# Designing a minibinder for a MalK-like OB fold protein

The target was a MalK-like OB fold domain-containing protein from Bacillota.

Target sequence: MRAEIIKLRQRIDTTFVYVTHDQTEAMTLGDRIVIMKDGLIQQIGTPQQVFDCPSNLFVAGFIGTPQMNFFDAKLQKSNDEYYVTVCGVDFGISQEKQQLLREKGVEPQDITLGVRPEHIMLCSETALESHIKATVDVSEMMGSSIHLHVNAEGKDVVIVLATVDLPAEHRNGFHYGDTVNFTFGANVVHLFGKDGKSLLY

Starting binder: VETDEAVNKNGDPLIIEWTKKILTITNEDTGETQVLKFKLDKDDNTLEITIFVDGELVEVIVIDLDDDDDWLLLAIKDGELIVIR

Structure prediction before any mutation:
Amino acid sequence: MRAEIIKLRQRIDTTFVYVTHDQTEAMTLGDRIVIMKDGLIQQIGTPQQVFDCPSNLFVAGFIGTPQMNFFDAKLQKSNDEYYVTVCGVDFGISQEKQQLLREKGVEPQDITLGVRPEHIMLCSETALESHIKATVDVSEMMGSSIHLHVNAEGKDVVIVLATVDLPAEHRNGFHYGDTVNFTFGANVVHLFGKDGKSLLY
Amino acid sequence: VETDEAVNKNGDPLIIEWTKKILTITNEDTGETQVLKFKLDKDDNTLEITIFVDGELVEVIVIDLDDDDDWLLLAIKDGELIVIR
């Protein structure tokens, strides 16, 4: 896609509208980006704010490559602590995000859980931390990274792994049908209500 | 109404406010206010941006959208929004 620069007027030392279909171009040129869908403003923020704190499902899925993984999940609360249940497994939520949920008075509910592919880690079947078992469908070699496509209870999940962090037997990828286990940190969860709006931001 | 703060190239403080269809940028030092109103024409698949400065209409920009795309990214740089197609 080719970008064209259109200035508002020669005499206005004020704001100009920067329109692009290229995420990388927008994220490198702007101090703030404006994300629109269907003629409606979805979010305005710095590139980092939009990446870290997407306001809704559309923004979360639009910003970042590969796309954020979305899971049907339940937000639950026990003894004033929130946690997420996905694929029958309970995952913790960081203290910072706990506070945001408490301030907003968020109730337990069915949610969409988002986790970016680069924030998912592989672990052993016997790991003590919460984890999900999956089967490898595709292993895409990208040089410094592997884009691993796995199936977890019928859900396609994308995991980005740095090759330098892998044992030698996996630096050339994984095989179709291999069993893996994956997990993610309490600090990297994104929580969206059924209406698609962030429960955090 | 959501809000954010920025500076222009001269270091002047800006207040950025928005709803789903309106973006307002106010220079706190000069009091100058820009209002950008967005309107999607679904029949033509175009986005119309109507721009007012201190209440006066100064520009109307019409952006053709691709038939397969219903999204746009806009950027603000040094208090300036730049249109790239």

Every structure and binding outcome here was predicted by computer, and none was measured.

1. The first candidate combined L40F in binder strand 4, where leucine touched target D38, with K77N in strand 7, where lysine formed a salt bridge with target D31. The pair was predicted to make the binder less potent, so the starting design stayed the running best. F40 added target G39 and N77 hydrogen-bonded to the target L29 backbone, but these gains may not have repaid the lost charge pair.

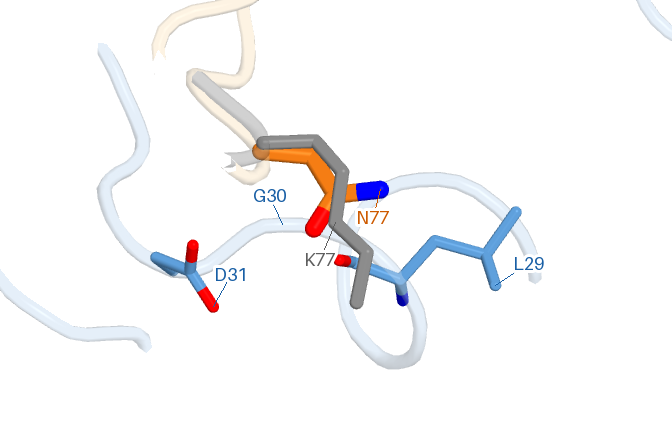
K77N beside target L29, G30 and D31, with the old side chain gray, the new one orange and target residues blue. Throughout, dashed lines are the polar contacts of just the one model drawn; the text follows the consensus of the predictions, so the two can differ.

2. Next came F38Q, I49P and L72I. Binder F38 had rested against target M36 and I41, I49 against target V17, and L72 had paired its backbone with target M36. The modelled binder became far less sticky. No reliable pose emerged, so contacts could not explain why, though proline may have disrupted strand 5.

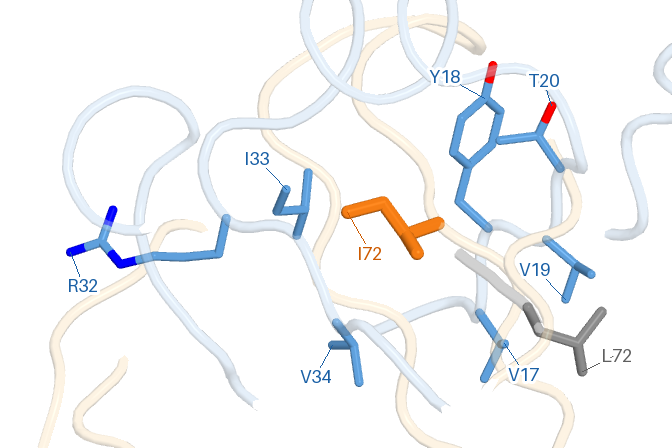
L72I, laid onto the earlier design's pose, with target V17–T20 and R32–V34.

3. D69L changed a loop residue touching target H21. I76Q replaced a side chain lying against target R32 and V34, and L81Y one against target V17; both positions also made backbone hydrogen bonds. The variant was predicted to bind far worse. L69 lost contact, Q76 only grazed the target, and the backbone bonds at 76 and 81 vanished, suggesting that the strand pairing had loosened.

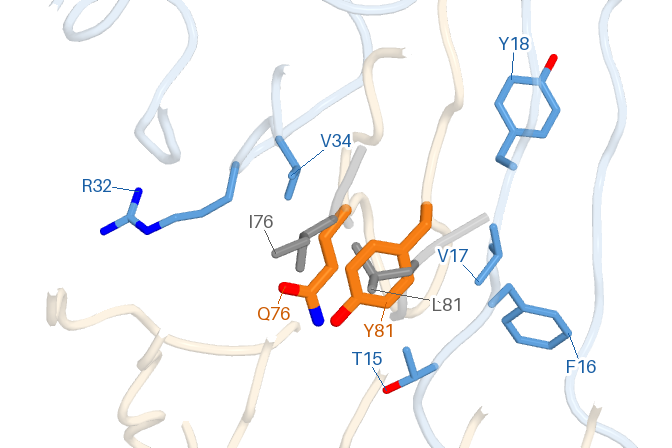
L81Y and I76Q with target T15–Y18, R32 and V34.

4. E5Y altered a strand 1 residue whose backbone bonded to target R32, and T19Y a strand 2 residue that brushed target I41. Predicted potency fell. Y5 kept the backbone bond and Y19 found no stable partner, changes too small to explain the drop clearly.

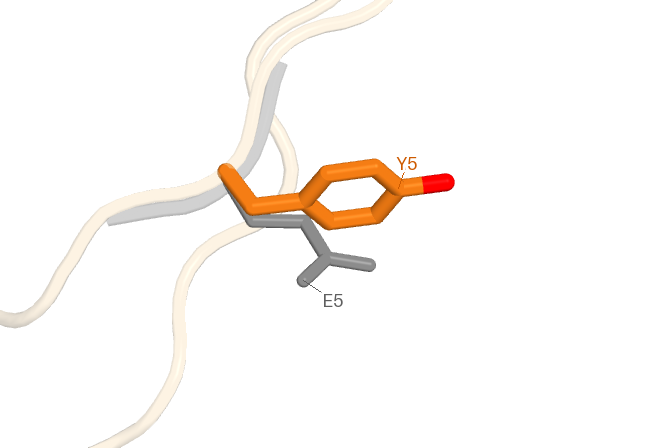
E5Y, with no target residue near enough to be drawn.

5. W18P and V83P put prolines into strands 2 and 8. Binder W18 had covered target I41 and I44, while V83 touched target I6 and V17 and paired backbones with the latter. The binder came out less sticky in the prediction. P18 kept its partners, but P83 touched only target F16. Proline has no backbone NH to donate, which probably made it a poor fit for a pairing strand.

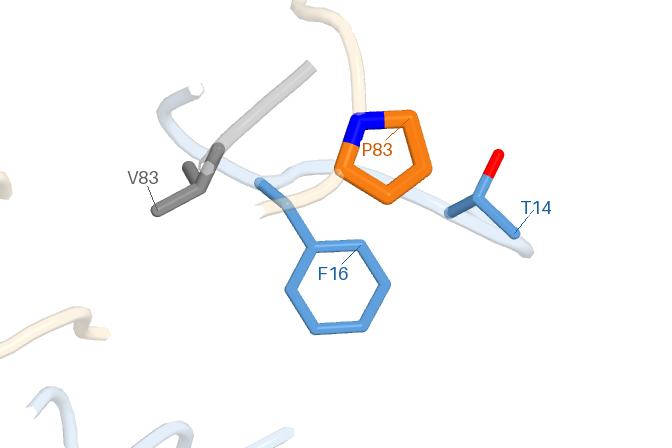
V83P near target T14 and F16, with the old binder laid onto the new pose.

6. This candidate carried W71R, L73I and I82Y. Binder W71 had contacted target H21, F58 and F62, L73 sat among target T20, Q23, A26, I35 and F62, and I82 paired with target F16–Y18. The variant was predicted to bind about as well and was not kept. R71 still reached both phenylalanines, I73 retained most neighbors, and Y82 extended the pairing to target V19. Preserved backbone bonds may explain the tolerance.

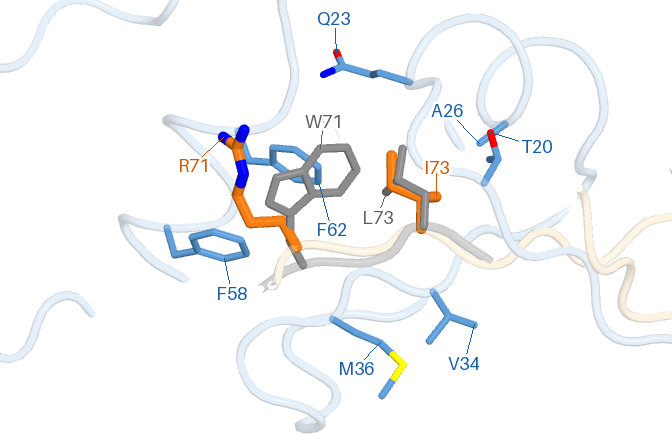
L73I and W71R with target T20, Q23, A26, F58 and F62.

7. G79Y changed a loop residue with no lasting contact. In strand 8, L81M replaced a residue paired with target F16 and V17, and R85Q one touching target E4 and I6. Together they lowered predicted potency. Y79 gained a backbone bond to target T14, but M81 lost its pairing and Q85 its contacts, so the strand was probably less well seated.

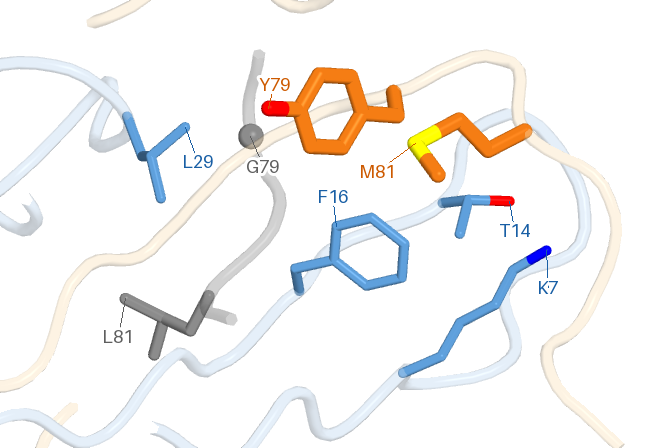
L81M and G79Y near target K7, T14, F16 and L29, with the old binder laid onto the new pose.

8. I63Y, D69Y and I84W enlarged binder residues that had touched target V19, H21, and Y18 and T20, respectively. The modelled binder was less sticky. Y63 added target I6, Y69 lost contact, and W84 traded target Y18 for E25. The large rings may have fitted poorly, though no single substitution could be blamed.

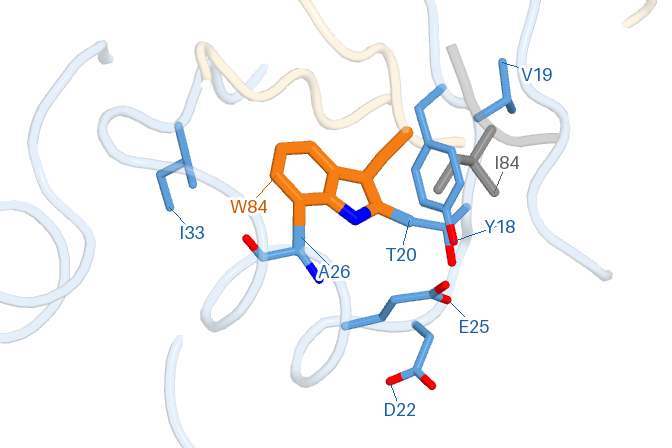
I84W near target Y18, T20, E25 and A26, with the old binder laid onto the new pose.

9. L40F, at the contact with target D38, was now paired with A75V in strand 7, where alanine touched target Y18 and bonded to its backbone. The variant was predicted to bind worse. F40 again added target G39, while V75 met target A26 and G30 and lost Y18. The branched side chain may have pushed the backbones apart, although L40F could also have contributed.

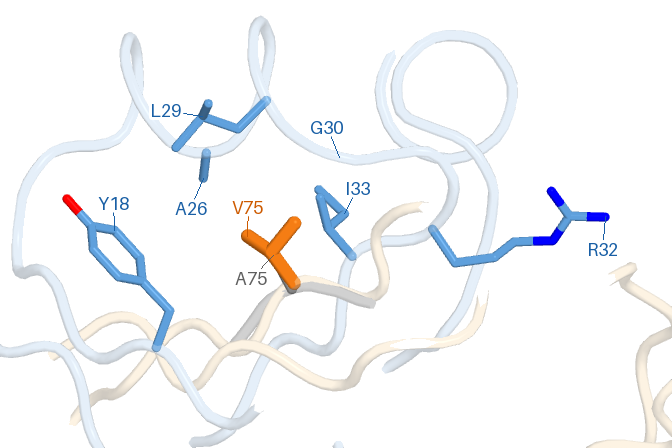
A75V with target Y18, A26, L29 and G30.

10. I61L changed a strand 6 residue grazing target L8, and R85Q again replaced the arginine beside target E4 and I6. Predicted potency was about unchanged, and the running best stood. L61 settled against target V17, while Q85 made only glancing contacts. That hinted that G79Y or L81M had mattered more in candidate 7.

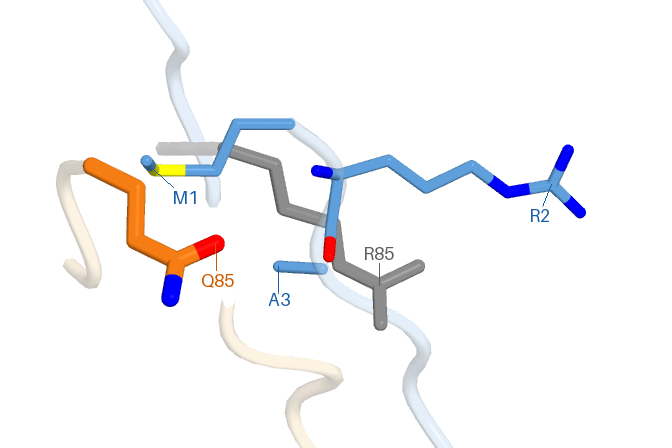
R85Q near target M1, R2 and A3, with the old binder laid onto the new pose.

11. K20P altered a loop residue that touched target L40 and bonded to the I41 backbone, while I51T replaced a strand 5 contact with target L8. The pair made the binder stickier in the prediction, and it became the running best. P20 kept both interactions, T51 lost contact, and binder E56 gained a salt bridge with target R9. Proline may have steadied the loop, but neither substitution was tested alone.

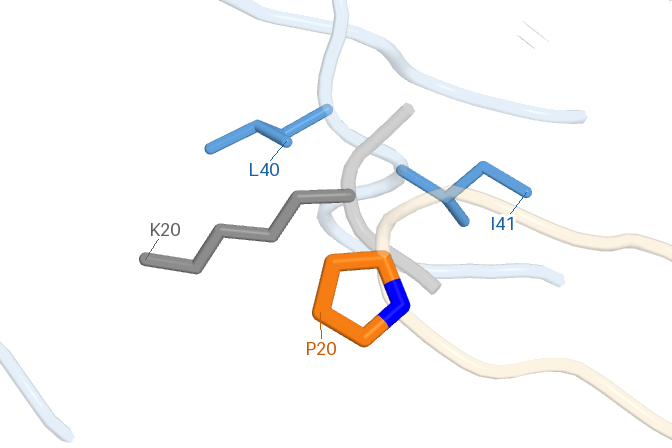
K20P with target L40 and I41.

12. E5V, L36Y and D70N followed. Binder E5 had a backbone bond to target R32, and L36 in strand 4 had no stable contact. Loop residue D70 formed a salt bridge with target K37 and paired with the D38 backbone, close to that residue's negative charge. The variant was predicted to bind better and became the running best. V5 and N70 kept their backbone bonds, Y36 brushed target T15, and binder D69 gained a backbone bond to target K37. Losing the salt bridge may have been offset by removing repulsion from target D38.

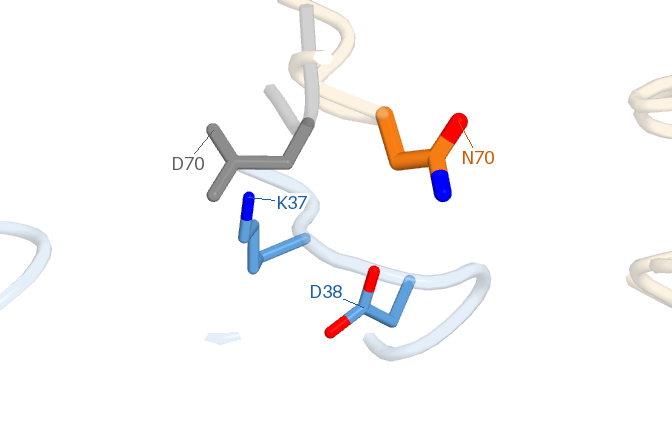
D70N with target K37 and D38.

13. F38Y changed the ring against target M36 and I41. E59W replaced a strand 6 glutamate that, in the new running best, formed a salt bridge with target K7 and hydrogen bonds with T14 and T15. The binder was predicted to be less potent. Y38 kept its partners, whereas W59 touched only target F16, making the lost polar network the likelier cause.

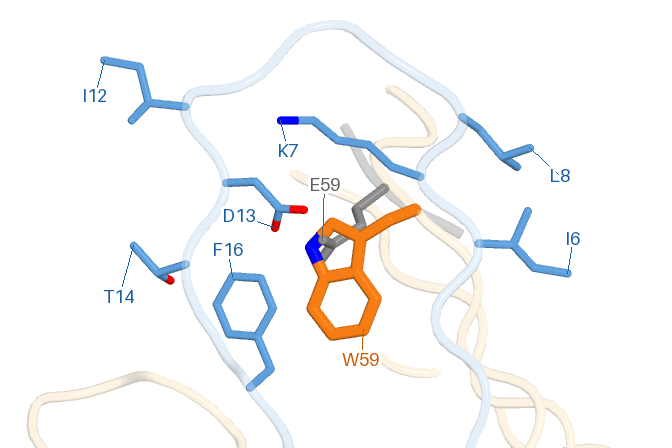
E59W with target K7, T14, F16 and their neighbors.

14. This candidate combined L72Y, L74R and R85S. Binder L72 and R85 touched target M1, L74 lay against target V34 and M36, and all made backbone bonds, R85 now with target Y18 and T20. The modelled binder was far less sticky. Its pose shifted, Y72 swapped M1 for M36, R74 lost side-chain contact with M36, and S85 kept only the T20 bond. Placing a charge against that greasy target patch was plausibly costly.

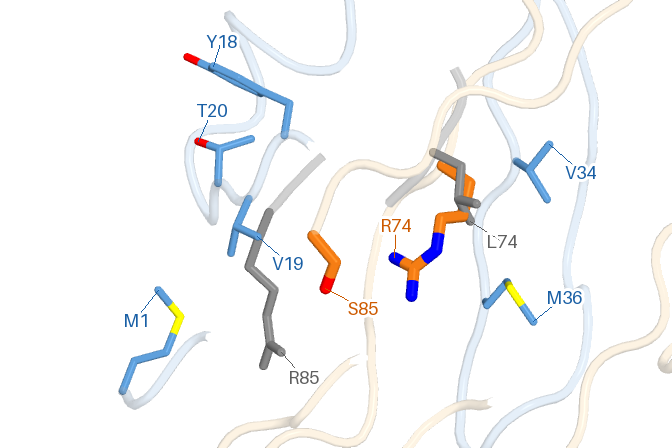
L74R and R85S with target M1, Y18, T20, V34 and M36.

15. L74V, I82V and V83A shortened binder side chains that had rested on target V34 and M36, L29, and V17, respectively. The variant was predicted to bind far worse. V74 kept only its backbone bond, V82 made faint contact, and A83 lost both its hold on target V17 and its pairing with Y18. The smaller residues probably left the hydrophobic interface underfilled.

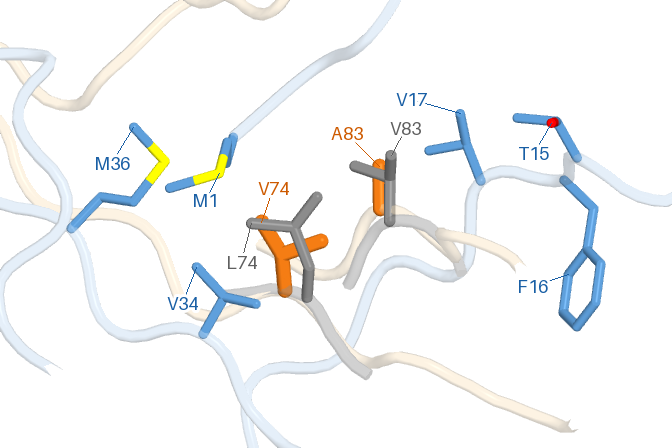
V83A and L74V with target F16, V17, V34 and M36.

16. D64S changed a strand 6 residue with no stable contact, L72Y the leucine beside target M1, and I84A the isoleucine against target A26 and L29. Predicted potency declined. S64 skimmed target R2–E4, Y72 touched target V19 and M36, and A84 moved to target F16 and Y18. Strand 8 appeared to have slipped, and binder E59 lost a hydrogen bond to target T15.

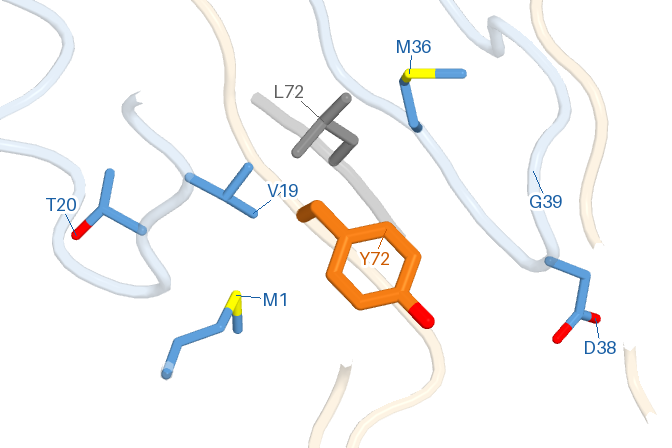
L72Y with target M1, V19, T20 and M36.

17. D64E, L72E and R85L revisited the non-contacting aspartate and the binder residues flanking target M1. The binder was predicted to be about as sticky, and the substitutions were not kept. E64 gained a backbone bond to target R2, and E72 stayed paired with target M36. L85 stayed paired with target Y18 and T20 while adding contacts that included V17 and V19. Intact strand pairing probably cushioned these changes in chemistry.

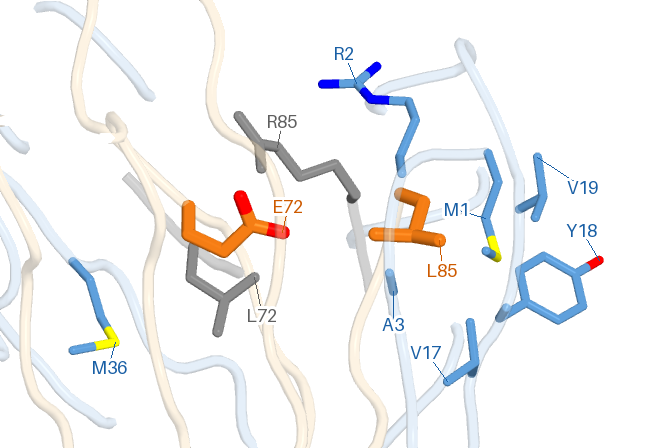
R85L and L72E with target M1–A3, V17–V19 and M36.

18. N70D restored the aspartate beside target D38, and L74I reshaped the side chain against target V34 and M36. The variant was predicted to bind about as well, leaving the running best in place. D70 regained both the salt bridge with target K37 and the repulsion from D38, suggesting that D70N alone had not driven candidate 12. I74 kept V34 but lost M36, so that contact seemed dispensable.

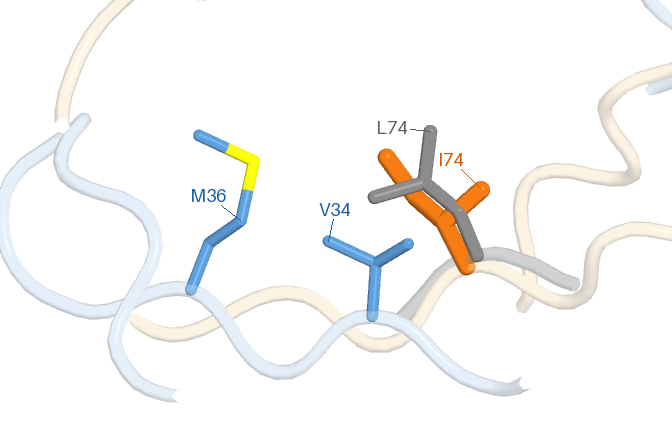
L74I with target V34 and M36.

The best design overall was candidate 12, carrying E5V, K20P, L36Y, I51T and D70N. It was predicted to bind far better than the start, with a confidently modelled interface.

Final binder: VETDVAVNKNGDPLIIEWTPKILTITNEDTGETQVYKFKLDKDDNTLEITTFVDGELVEVIVIDLDDDDNWLLLAIKDGELIVIR

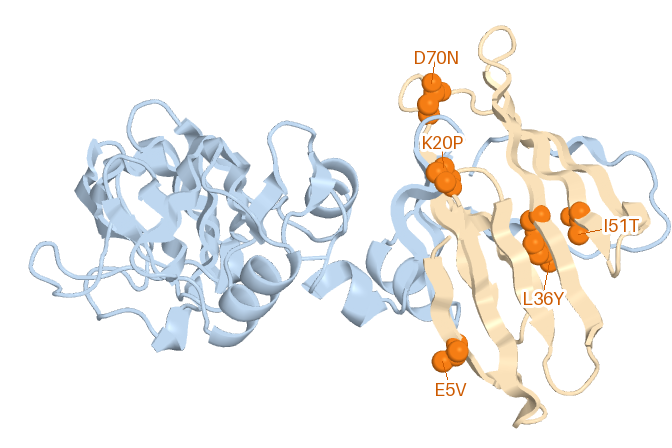
The final complex, with the target pale blue, the binder pale orange and side chains that differ from the start as orange spheres.

Above all, the predictions favored strand pairing: binder 72, 74 and 76 along target M36, V34, R32 and D31, and binder 83 and 85 along target F16, Y18 and T20. They favored medium-sized hydrophobic side chains alongside it, with leucine or isoleucine at 74, isoleucine at 76, 82 and 84, and valine at 83. Binder W18 and F38 covered target I41 and its neighbors, and E59 supplied an acidic partner for target K7, T14 and T15. Binder positions 70 and 85 accepted varied chemistry.

The predictions disfavored candidates that put prolines in strands, added a charge at 74, shrank the hydrophobic contacts, or placed bulky rings at 40, 59, 72 or 84. Because substitutions always came in groups, each of these preferences remains an inference.